The target is the multidrug resistance operon repressor of Photobacterium damselae. Its site is a mostly helical surface with adjoining loops, and the binder is an antibody Fv.

Target sequence: MNDEKKIELVKELARLMMVTRSQIQQQMKRHDLPCNVESVRTLDELLNHPGINSHQLCQLTGFDKAHIARKVTEFEQKQLVYRQKDQKDKRITQLYLTAEGMDVARCCITLRNQTVLELMAGIQPNALESLNIFLESFKAENQK

Starting design: VH: QITLKESGPTLVKPTQTLTLTCTFSGFSISTSDFMASWIRQPPGKALEWLASIYSKDNKFYNPSLKSRLTVTKDTSKNQVVLTMTNMDPVDTATYYCARREDSYLAYWGQGTLVTVSS VL: DIQMTQSPSSLSTSVGDRVTITCRASQDINKYLAWYQQKPGKAPKLLIYDASSLQSGVASRFSGSGSGTDFTFTISSLQPEDVATYFCQQYNPPFYTFGQGTKLEIK

In silico complex, binder last:
């Protein structure tokens, strides 16, 4: 495979990601969810880790502190998240989903998963396995 | 005791708008964990979820019916209201309201049969 | 939408018999499944929530099991008052979907 074809491959992977995100966002809008596709990863981590702090949330999501602070503020204003001081160390603020926030998180996760599975439905299993081998090789060659 | 009662018209003509009210007794819909749902059941058929509303006015609608549905609440009357536009004979069903406890629908009203015909 | 496939659609058996009804979800719903009893002209009555937890005031002959996609509802010893339609409901996510029901009759 020449260099021009390698560059085109990466452009097509980027396009695949854009299409996937657009489809998930469309499904979220159809269901009137009070969040966007960018919020799904953060809501997923909040659902799985009750009482997590912002630092831990950055580590798990890969987003920086400014992004997480903005998302948590947005979720709190929409009453999806509430804050609680740690009883043992009052300097630590713990984050929890509200009952509504848990429902929203589960909806976002379900719609993402359904959308991904629908987009993959016509793809042969061996094509998916070949892609997986490529992605694993790519990660191995580019680790720091 | 927590009870729910549906009220509204029992007969509606095609194209008309249906408005149903669910009145709660023994429980305030202003509580922070409140969630209620509207569900219908056509005669002899499976239950179909229509809409849900939370204490903070967030709402979920069945996507196939979303353009026809509005759910609201009136905390002063302790009521949840469903509006469904452009009624058709296929919408003939018993309409229930239900209240969530934790994550599941624990309390149901008795239901009201709405018939849509000329 | 998450489809709930319930079987059998109808069942006729004798008082005292063990009754088993199954429900399959089209995708993983964890434990978030409820079982209801509905008698003609009446609202559904919640029997089992979270797949296996018995609702308060429900007779102990009713039970549920399963997680993920496959769920089972059991009546250990059928009583005459158990004649009804039984159905499952998923609430993960809270875009609720319902099984089409199992009509239970006594021979």
């Amino acid at each position: 495979m020449n260099d021009e074809k390698k560059i085109e491959l990466v452009k097509e992977l980027a396009r695949l990601m854009m299409v996937t995100r657009s489809q998930i966002q469309q499904q979220m809008k159809r269901h009137d969810l009070p969040c966007n596709v960018e919020s799904v990863r953060t809501l997923d981590e909040l659902l799985n880790h009750p009482g997590i702090n912002s630092h831990q949330l950055c580590q798990l999501t890969g987003f920086d502190k400014a992004h997480i602070a903005r998302k948590v503020t947005e979720f709190e204003q929409k009453q999806l998240v509430y804050r609680q001081k740690d009883q043992k160390d009052k300097r630590i603020t713990q984050l929890y989903l509200t009952a509504e926030g848990m429902d929203v998180a589960r909806c976002c996760i379900t719609l993402r998963n359904q959308t991904v599975l629908e987009l993959m439905a016509g793809i042969q299993p061996n094509a998916l396995e070949s892609l997986n081998i490529f992605l694993e090789s790519f990660k191995a060659e580019n680790q720091k | 005791q927590i009870t729910l009662k549906e009220s509204g018209p029992t007969l509606v003509k095609p194209t008309q708008t249906l408005t149903l009210t669910c009145t709660f007794s023994g429980f305030s819909i202003s509580t922070s964990d409140f969630m209620a749902s509207w569900i219908r059941q056509p005669p002899g058929k499976a239950l179909e979820w229509l809409a849900s509303i939370y204490s903070k006015d967030n709402k979920f609608y069945n996507p196939s019916l979303k353009s026809r549905l509005t759910v609201t609440k009136d905390t002063s009357k302790n009521q949840v209201v469903l509006t469904m536009t452009n009624m058709d004979p296929v919408d003939t069903a018993t309409y229930y309201c239900a209240r969530r406890e934790d994550s599941y629908l624990a309390y149901w009203g008795q239901g009201t049969l709405v018939t849509v015909s000329s | 939408d998450i489809q709930m496939t319930q079987s059998p659609s109808s069942l006729s058996t004798s008082v005292g018999d063990r009754v088993t009804i199954t429900c399959r979800a089209s995708q993983d719903i964890n434990k978030y499944l409820a079982w209801y009893q509905q008698k003609p002209g009446k609202a559904p009555k919640l029997l089992i929530y979270d797949a296996s937890s018995l609702q308060s005031g429900v007779a102990s002959r009713f039970s549920g099991s399963g997680s993920g996609t496959d769920f089972t509802f059991t009546i250990s010893s059928l009583q005459p008052e158990d004649v009804a339609t039984y159905f499952c409901q998923q609430y993960n996510p809270p875009f609720y979907t319902f099984g089409q029901g199992t009509k239970l009759e006594i021979k």

The site includes the target's acidic D32, E100 and D103, basic R106, polar H31, Q79, T110 and Q114, and largely nonpolar L33, P34, A99, V104 and C107. Numbering runs sequentially along each chain and follows no antibody scheme. None of these binders was made or assayed; all structures and binding effects are predictions. Each step is compared with the reference, the best design up to that point.

In step 1, predicted binding strength for heavy-chain Y54->A is lower than for the starting design. The CDR-H2 tyrosine lies against target E100 and D103 and hydrogen bonds to D103. The alanine variant cannot be placed reliably, so the loss of these contacts is only a likely explanation. The tyrosine stays.

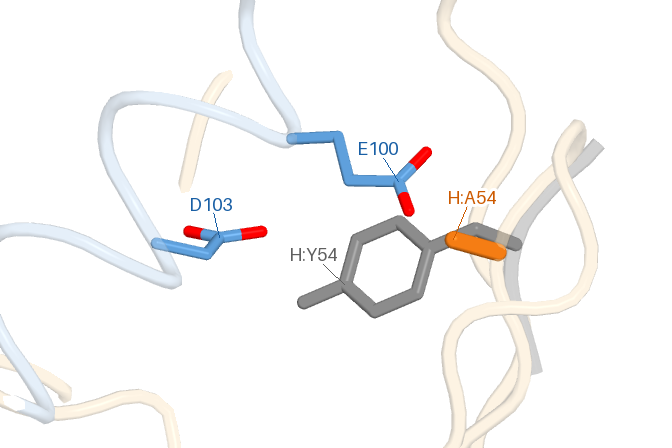
Heavy-chain Y54->A is shown with target E100 and D103, the old side chain in gray, the new one in orange and target residues in blue. In every panel, a dashed line is a polar contact in that particular model; the description keeps to bonds found in a majority of the models.

With light-chain P93->I in step 2, affinity is expected to increase. Both residues rest on target C107 and T110 from CDR-L3, and the neighboring light-chain N92 gains a backbone hydrogen bond to target R106. Isoleucine may fill this weakly polar patch better, or removing proline's constraint may let the loop settle. The variant becomes the reference.

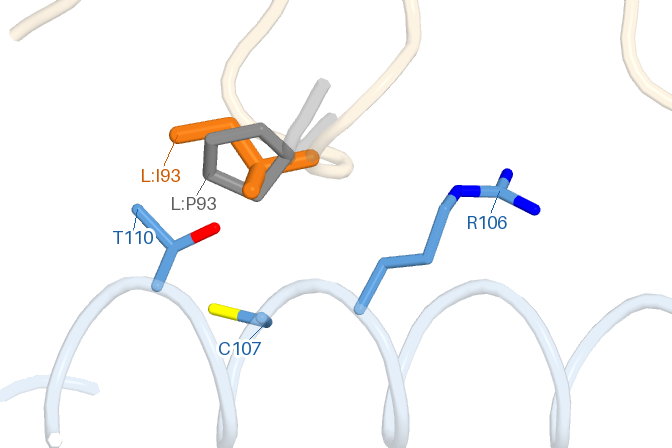
Light-chain P93->I is shown with target R106, C107 and T110.

Step 3, heavy-chain N58->R, is predicted to enhance affinity. The CDR-H2 asparagine touches and hydrogen bonds to target E100. Arginine keeps the contact, forms a salt bridge with E100 and also reaches target P34, so either its charge or its longer hydrocarbon stem could be responsible. The edit is carried forward.

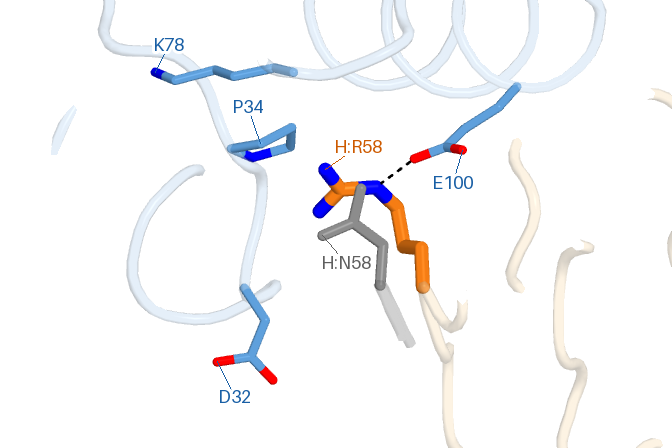
Heavy-chain N58->R appears beside target D32, P34, K78 and E100.

In step 4, computed binding strength for heavy-chain Y54->F + light-chain Y91->R is far lower than for the reference. Phenylalanine still meets target E100 but lacks the hydroxyl that bonds to D103. In CDR-L3, arginine brings a positive charge close to target R106, and the backbone hydrogen bonds from light-chain positions 91 and 92 to R106 disappear. Lost bonds and repulsion may both contribute, and neither edit is kept.

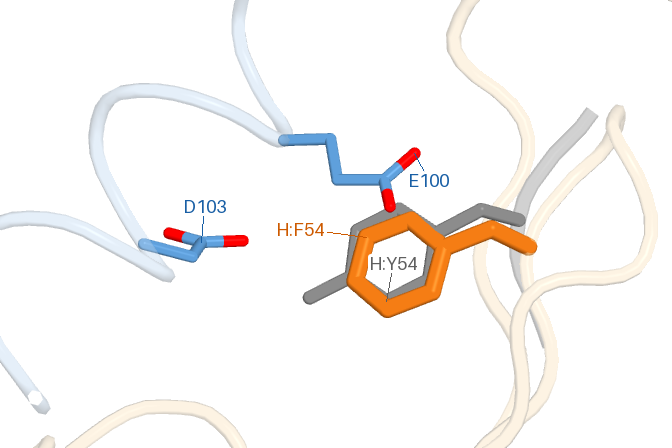
Heavy-chain Y54->F is shown with target E100 and D103.

With light-chain Y91->H + Y91's CDR-L3 neighbor F95->H in step 5, affinity is expected to stay about level. Light-chain positions 91 and 92 lose their hydrogen bonds to the target, while H95 retains target H31 but leaves C107. New contacts from the heavy-chain framework to target R30 and H31 may compensate. The reference is unchanged.

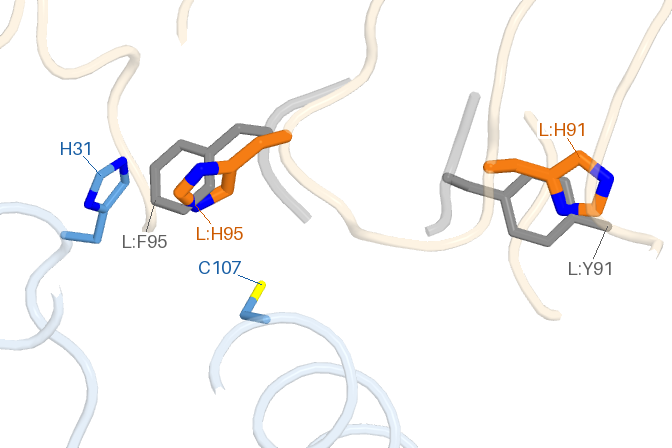
Light-chain Y91->H + F95->H is shown with target H31 and C107.

Step 6, heavy-chain Y54->M + light-chain Y91->F, is modelled as affinity-lowering. Methionine remains against target E100 without bonding to D103. Phenylalanine only grazes target R106, where the tyrosine it replaces has a backbone hydrogen bond. New bonds from heavy-chain S103 to target D103 and R106 apparently do not make up the difference. The two effects cannot be separated, and both edits are dropped.

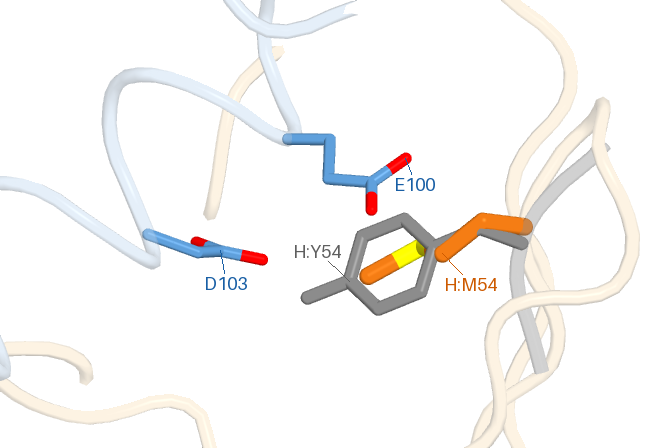
Heavy-chain Y54->M appears beside target E100 and D103.

In step 7, predicted binding strength for light-chain Y91->D falls below that of the reference. Its own backbone hydrogen bond to target R106 survives, but that of light-chain N92 is lost, and light-chain I93 leaves target C107 and T110. This suggests that a small charged residue supports the loop less well than an aromatic ring. The tyrosine is retained.

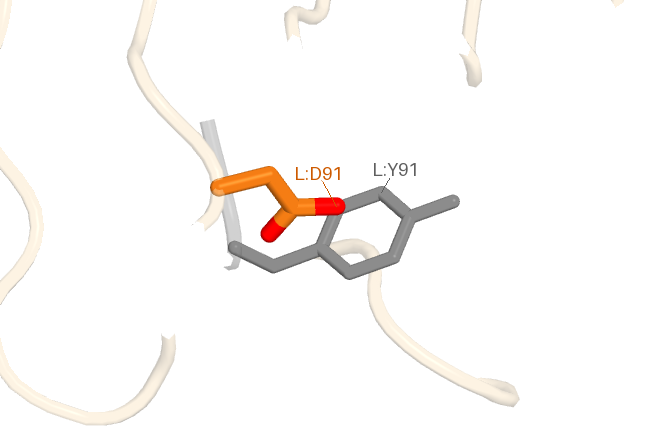
Light-chain Y91->D is shown with no target residue near enough to be drawn.

With heavy-chain R58->L + light-chain N92->Y in step 8, affinity is expected to rise. Leucine gives up the salt bridge to target E100 but still touches P34 and E100 and adds V104. Tyrosine keeps the backbone bond to target R106 and trades a hydrogen bond to T110 for contact along R106. Added nonpolar contact plausibly outweighs the lost polar bonds, although neither edit can be credited alone. Both enter the reference.

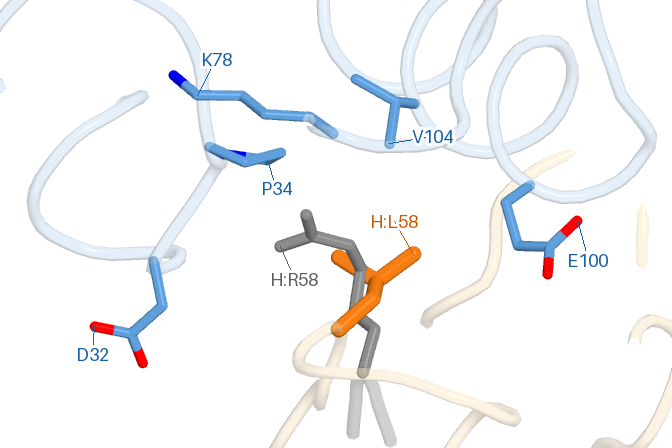
Heavy-chain R58->L is shown with target D32, P34, K78, E100 and V104.

Step 9, heavy-chain R100->K, is predicted to preserve affinity. Both CDR-H3 side chains form a salt bridge with target D103, which suggests that the positive charge matters more than the group carrying it. The reference keeps arginine.

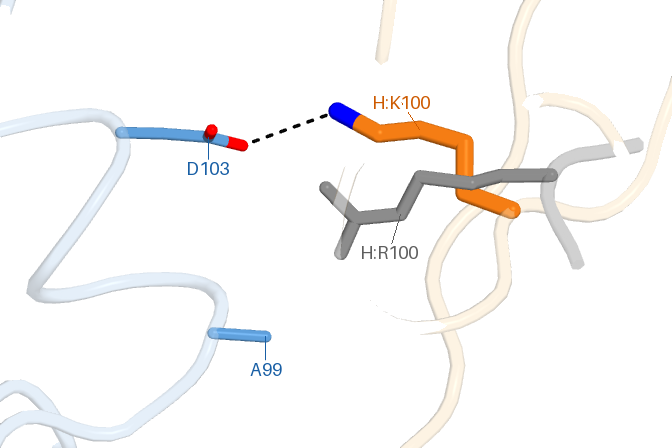
Heavy-chain R100->K appears beside target A99 and D103.

In step 10, computed binding strength for heavy-chain Y61->H + light-chain P94->K is far below that of the reference. Histidine turns a marginal CDR-H2 contact with target D32 into a hydrogen bond. Lysine keeps proline's contacts with target D103 and C107 and adds a salt bridge to D103. These gains do not explain the result. Light-chain Y92 does lose its backbone bond to target R106, so proline may help shape CDR-L3. Neither edit is kept.

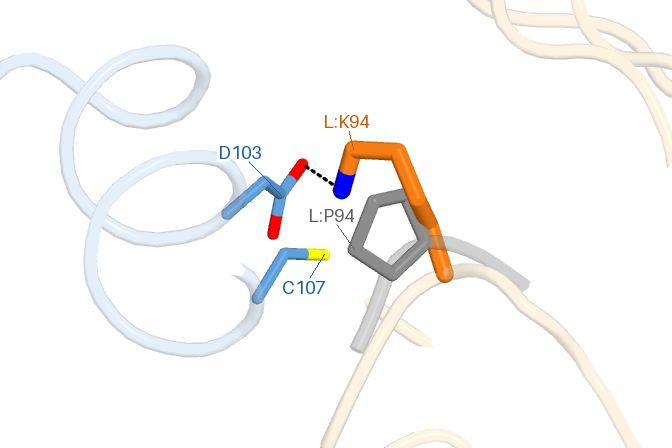
Light-chain P94->K is shown with target D103 and C107.

With heavy-chain K56->S + light-chain Y92->L in step 11, affinity is expected to increase. Serine preserves the CDR-H2 contact with target Q79 and adds a hydrogen bond to E100. Leucine maintains both interactions with target R106 and also meets T110. A short hydrogen-bond donor and a branched aliphatic side chain appear to suit these spots, though their shares of the gain are unknown. The pair is carried forward.

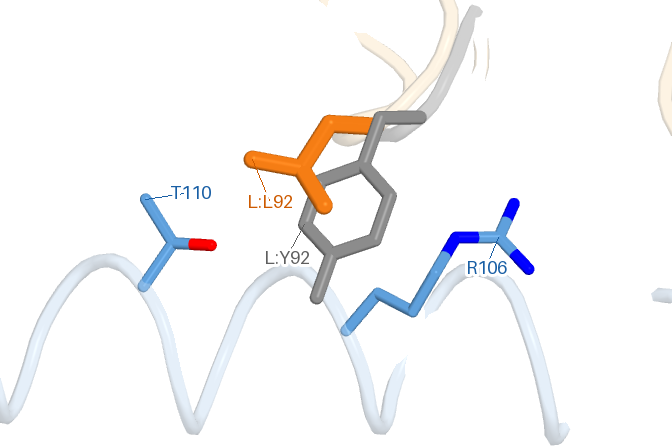
Light-chain Y92->L appears beside target R106 and T110.

Step 12, heavy-chain R100->Q + light-chain L92->Y, is modelled as affinity-lowering. Neutral glutamine makes no lasting contact, forfeiting both the salt bridge to target D103 and the contact with A99. Tyrosine stays on target R106 but loses T110, and light-chain I93 separates from target C107. Either edit could account for the decline, and the reference stands.

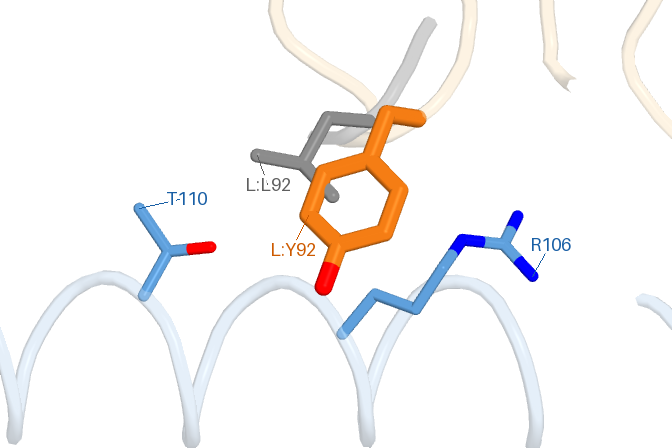
Light-chain L92->Y is shown with target R106 and T110.

In step 13, predicted binding strength for heavy-chain Y54->T is lower than for the reference. Threonine touches and hydrogen bonds to target E100 but loses both of tyrosine's interactions with D103. A hydroxyl alone therefore seems insufficient without the ring that carries it to D103. The edit is dropped.

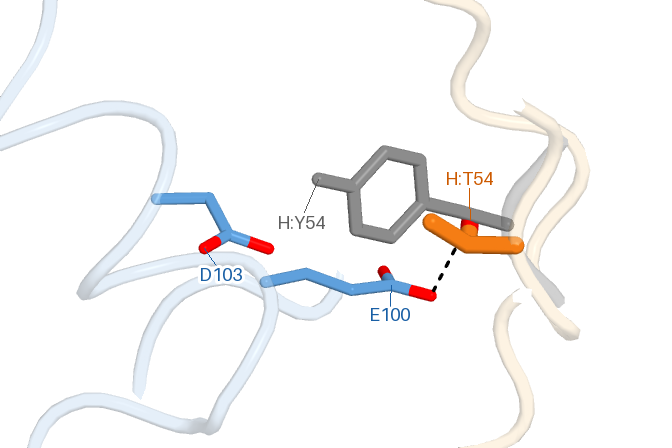
Heavy-chain Y54->T appears beside target E100 and D103.

With heavy-chain Y54->N + light-chain P94->A in step 14, affinity is expected to decrease sharply. Asparagine contacts target E100 but not D103, and alanine only brushes target C107, on which proline rests. Contacts elsewhere with target L33, A99 and R106 are also lost. Loosening both chains at once may explain the size of the drop, and neither edit is retained.

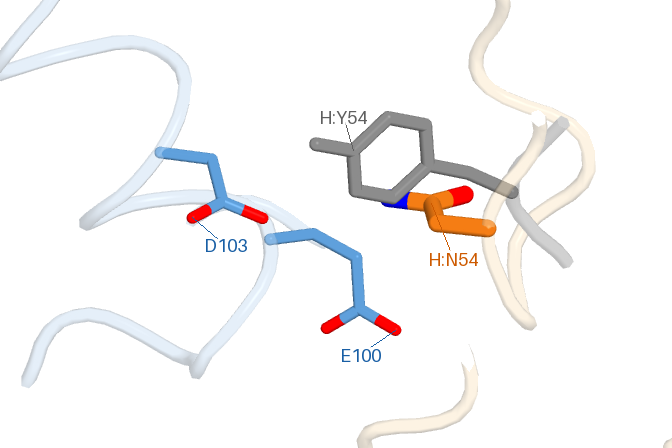
Heavy-chain Y54->N is shown with target E100 and D103.

Step 15, light-chain Y32->F, is predicted to preserve affinity. Either CDR-L1 ring lies against target R106, so this hydroxyl appears dispensable, even though light-chain Y91 loses its backbone bond to R106. The reference keeps tyrosine.

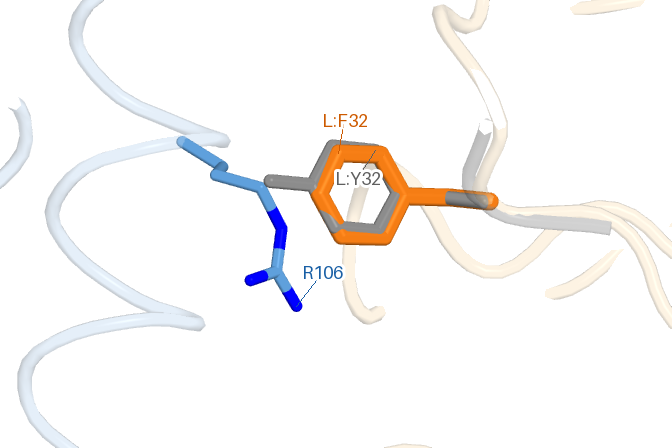
Light-chain Y32->F appears beside target R106.

In step 16, computed binding strength for heavy-chain S56->T is about level with the reference. Threonine reproduces serine's contact with target Q79 and its hydrogen bond to E100, and its added bulk against E100 brings no evident benefit. Serine stays.

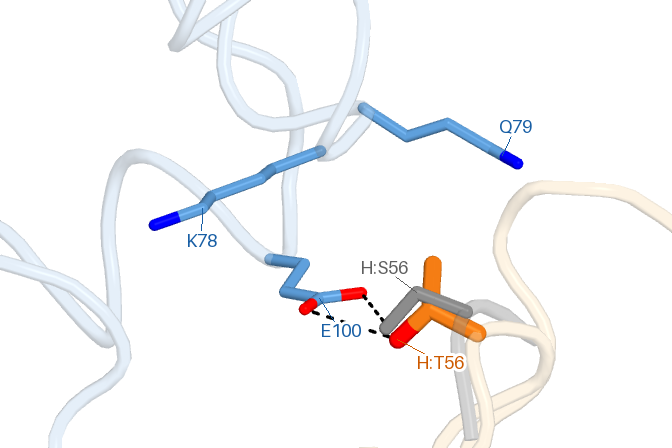
Heavy-chain S56->T is shown with target K78, Q79 and E100.

The best design overall is the variant from step 11, which differs from the start by heavy-chain K56->S + N58->L and light-chain N92->L + P93->I. It is predicted to bind far better than the start, and its interface is modelled with confidence.

Final design: VH: QITLKESGPTLVKPTQTLTLTCTFSGFSISTSDFMASWIRQPPGKALEWLASIYSSDLKFYNPSLKSRLTVTKDTSKNQVVLTMTNMDPVDTATYYCARREDSYLAYWGQGTLVTVSS VL: DIQMTQSPSSLSTSVGDRVTITCRASQDINKYLAWYQQKPGKAPKLLIYDASSLQSGVASRFSGSGSGTDFTFTISSLQPEDVATYFCQQYLIPFYTFGQGTKLEIK

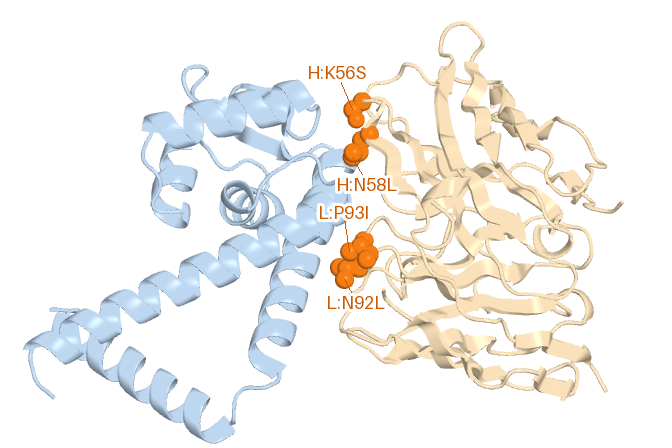
The final complex is shown with the target in pale blue, the binder in pale orange and the side chains that differ from the start as orange spheres.

The predictions favor a binder that meets target D103 with both a tyrosine at heavy-chain 54 and a positive charge, arginine or lysine, at heavy-chain 100. Nearby, they favor serine or threonine at heavy-chain 56 to bond with target E100, and a side chain at heavy-chain 58 that reaches target P34, as leucine does. Across target R106, C107 and T110, they favor a nonpolar light-chain surface of L92, I93 and P94, supported by aromatic rings at light-chain 32 and 91. Heavy-chain F60 and K66 and light-chain Q27 and F95 complete the interface. The evidence for heavy-chain S56 and L58 and light-chain L92 and P94 rests on paired edits and is less certain.

The predictions argue against replacing heavy-chain Y54 or putting a charge at light-chain 91 and, more tentatively, against neutralizing heavy-chain 100 or removing light-chain P94. An added salt bridge or hydrogen bond does not by itself ensure better predicted binding at this site.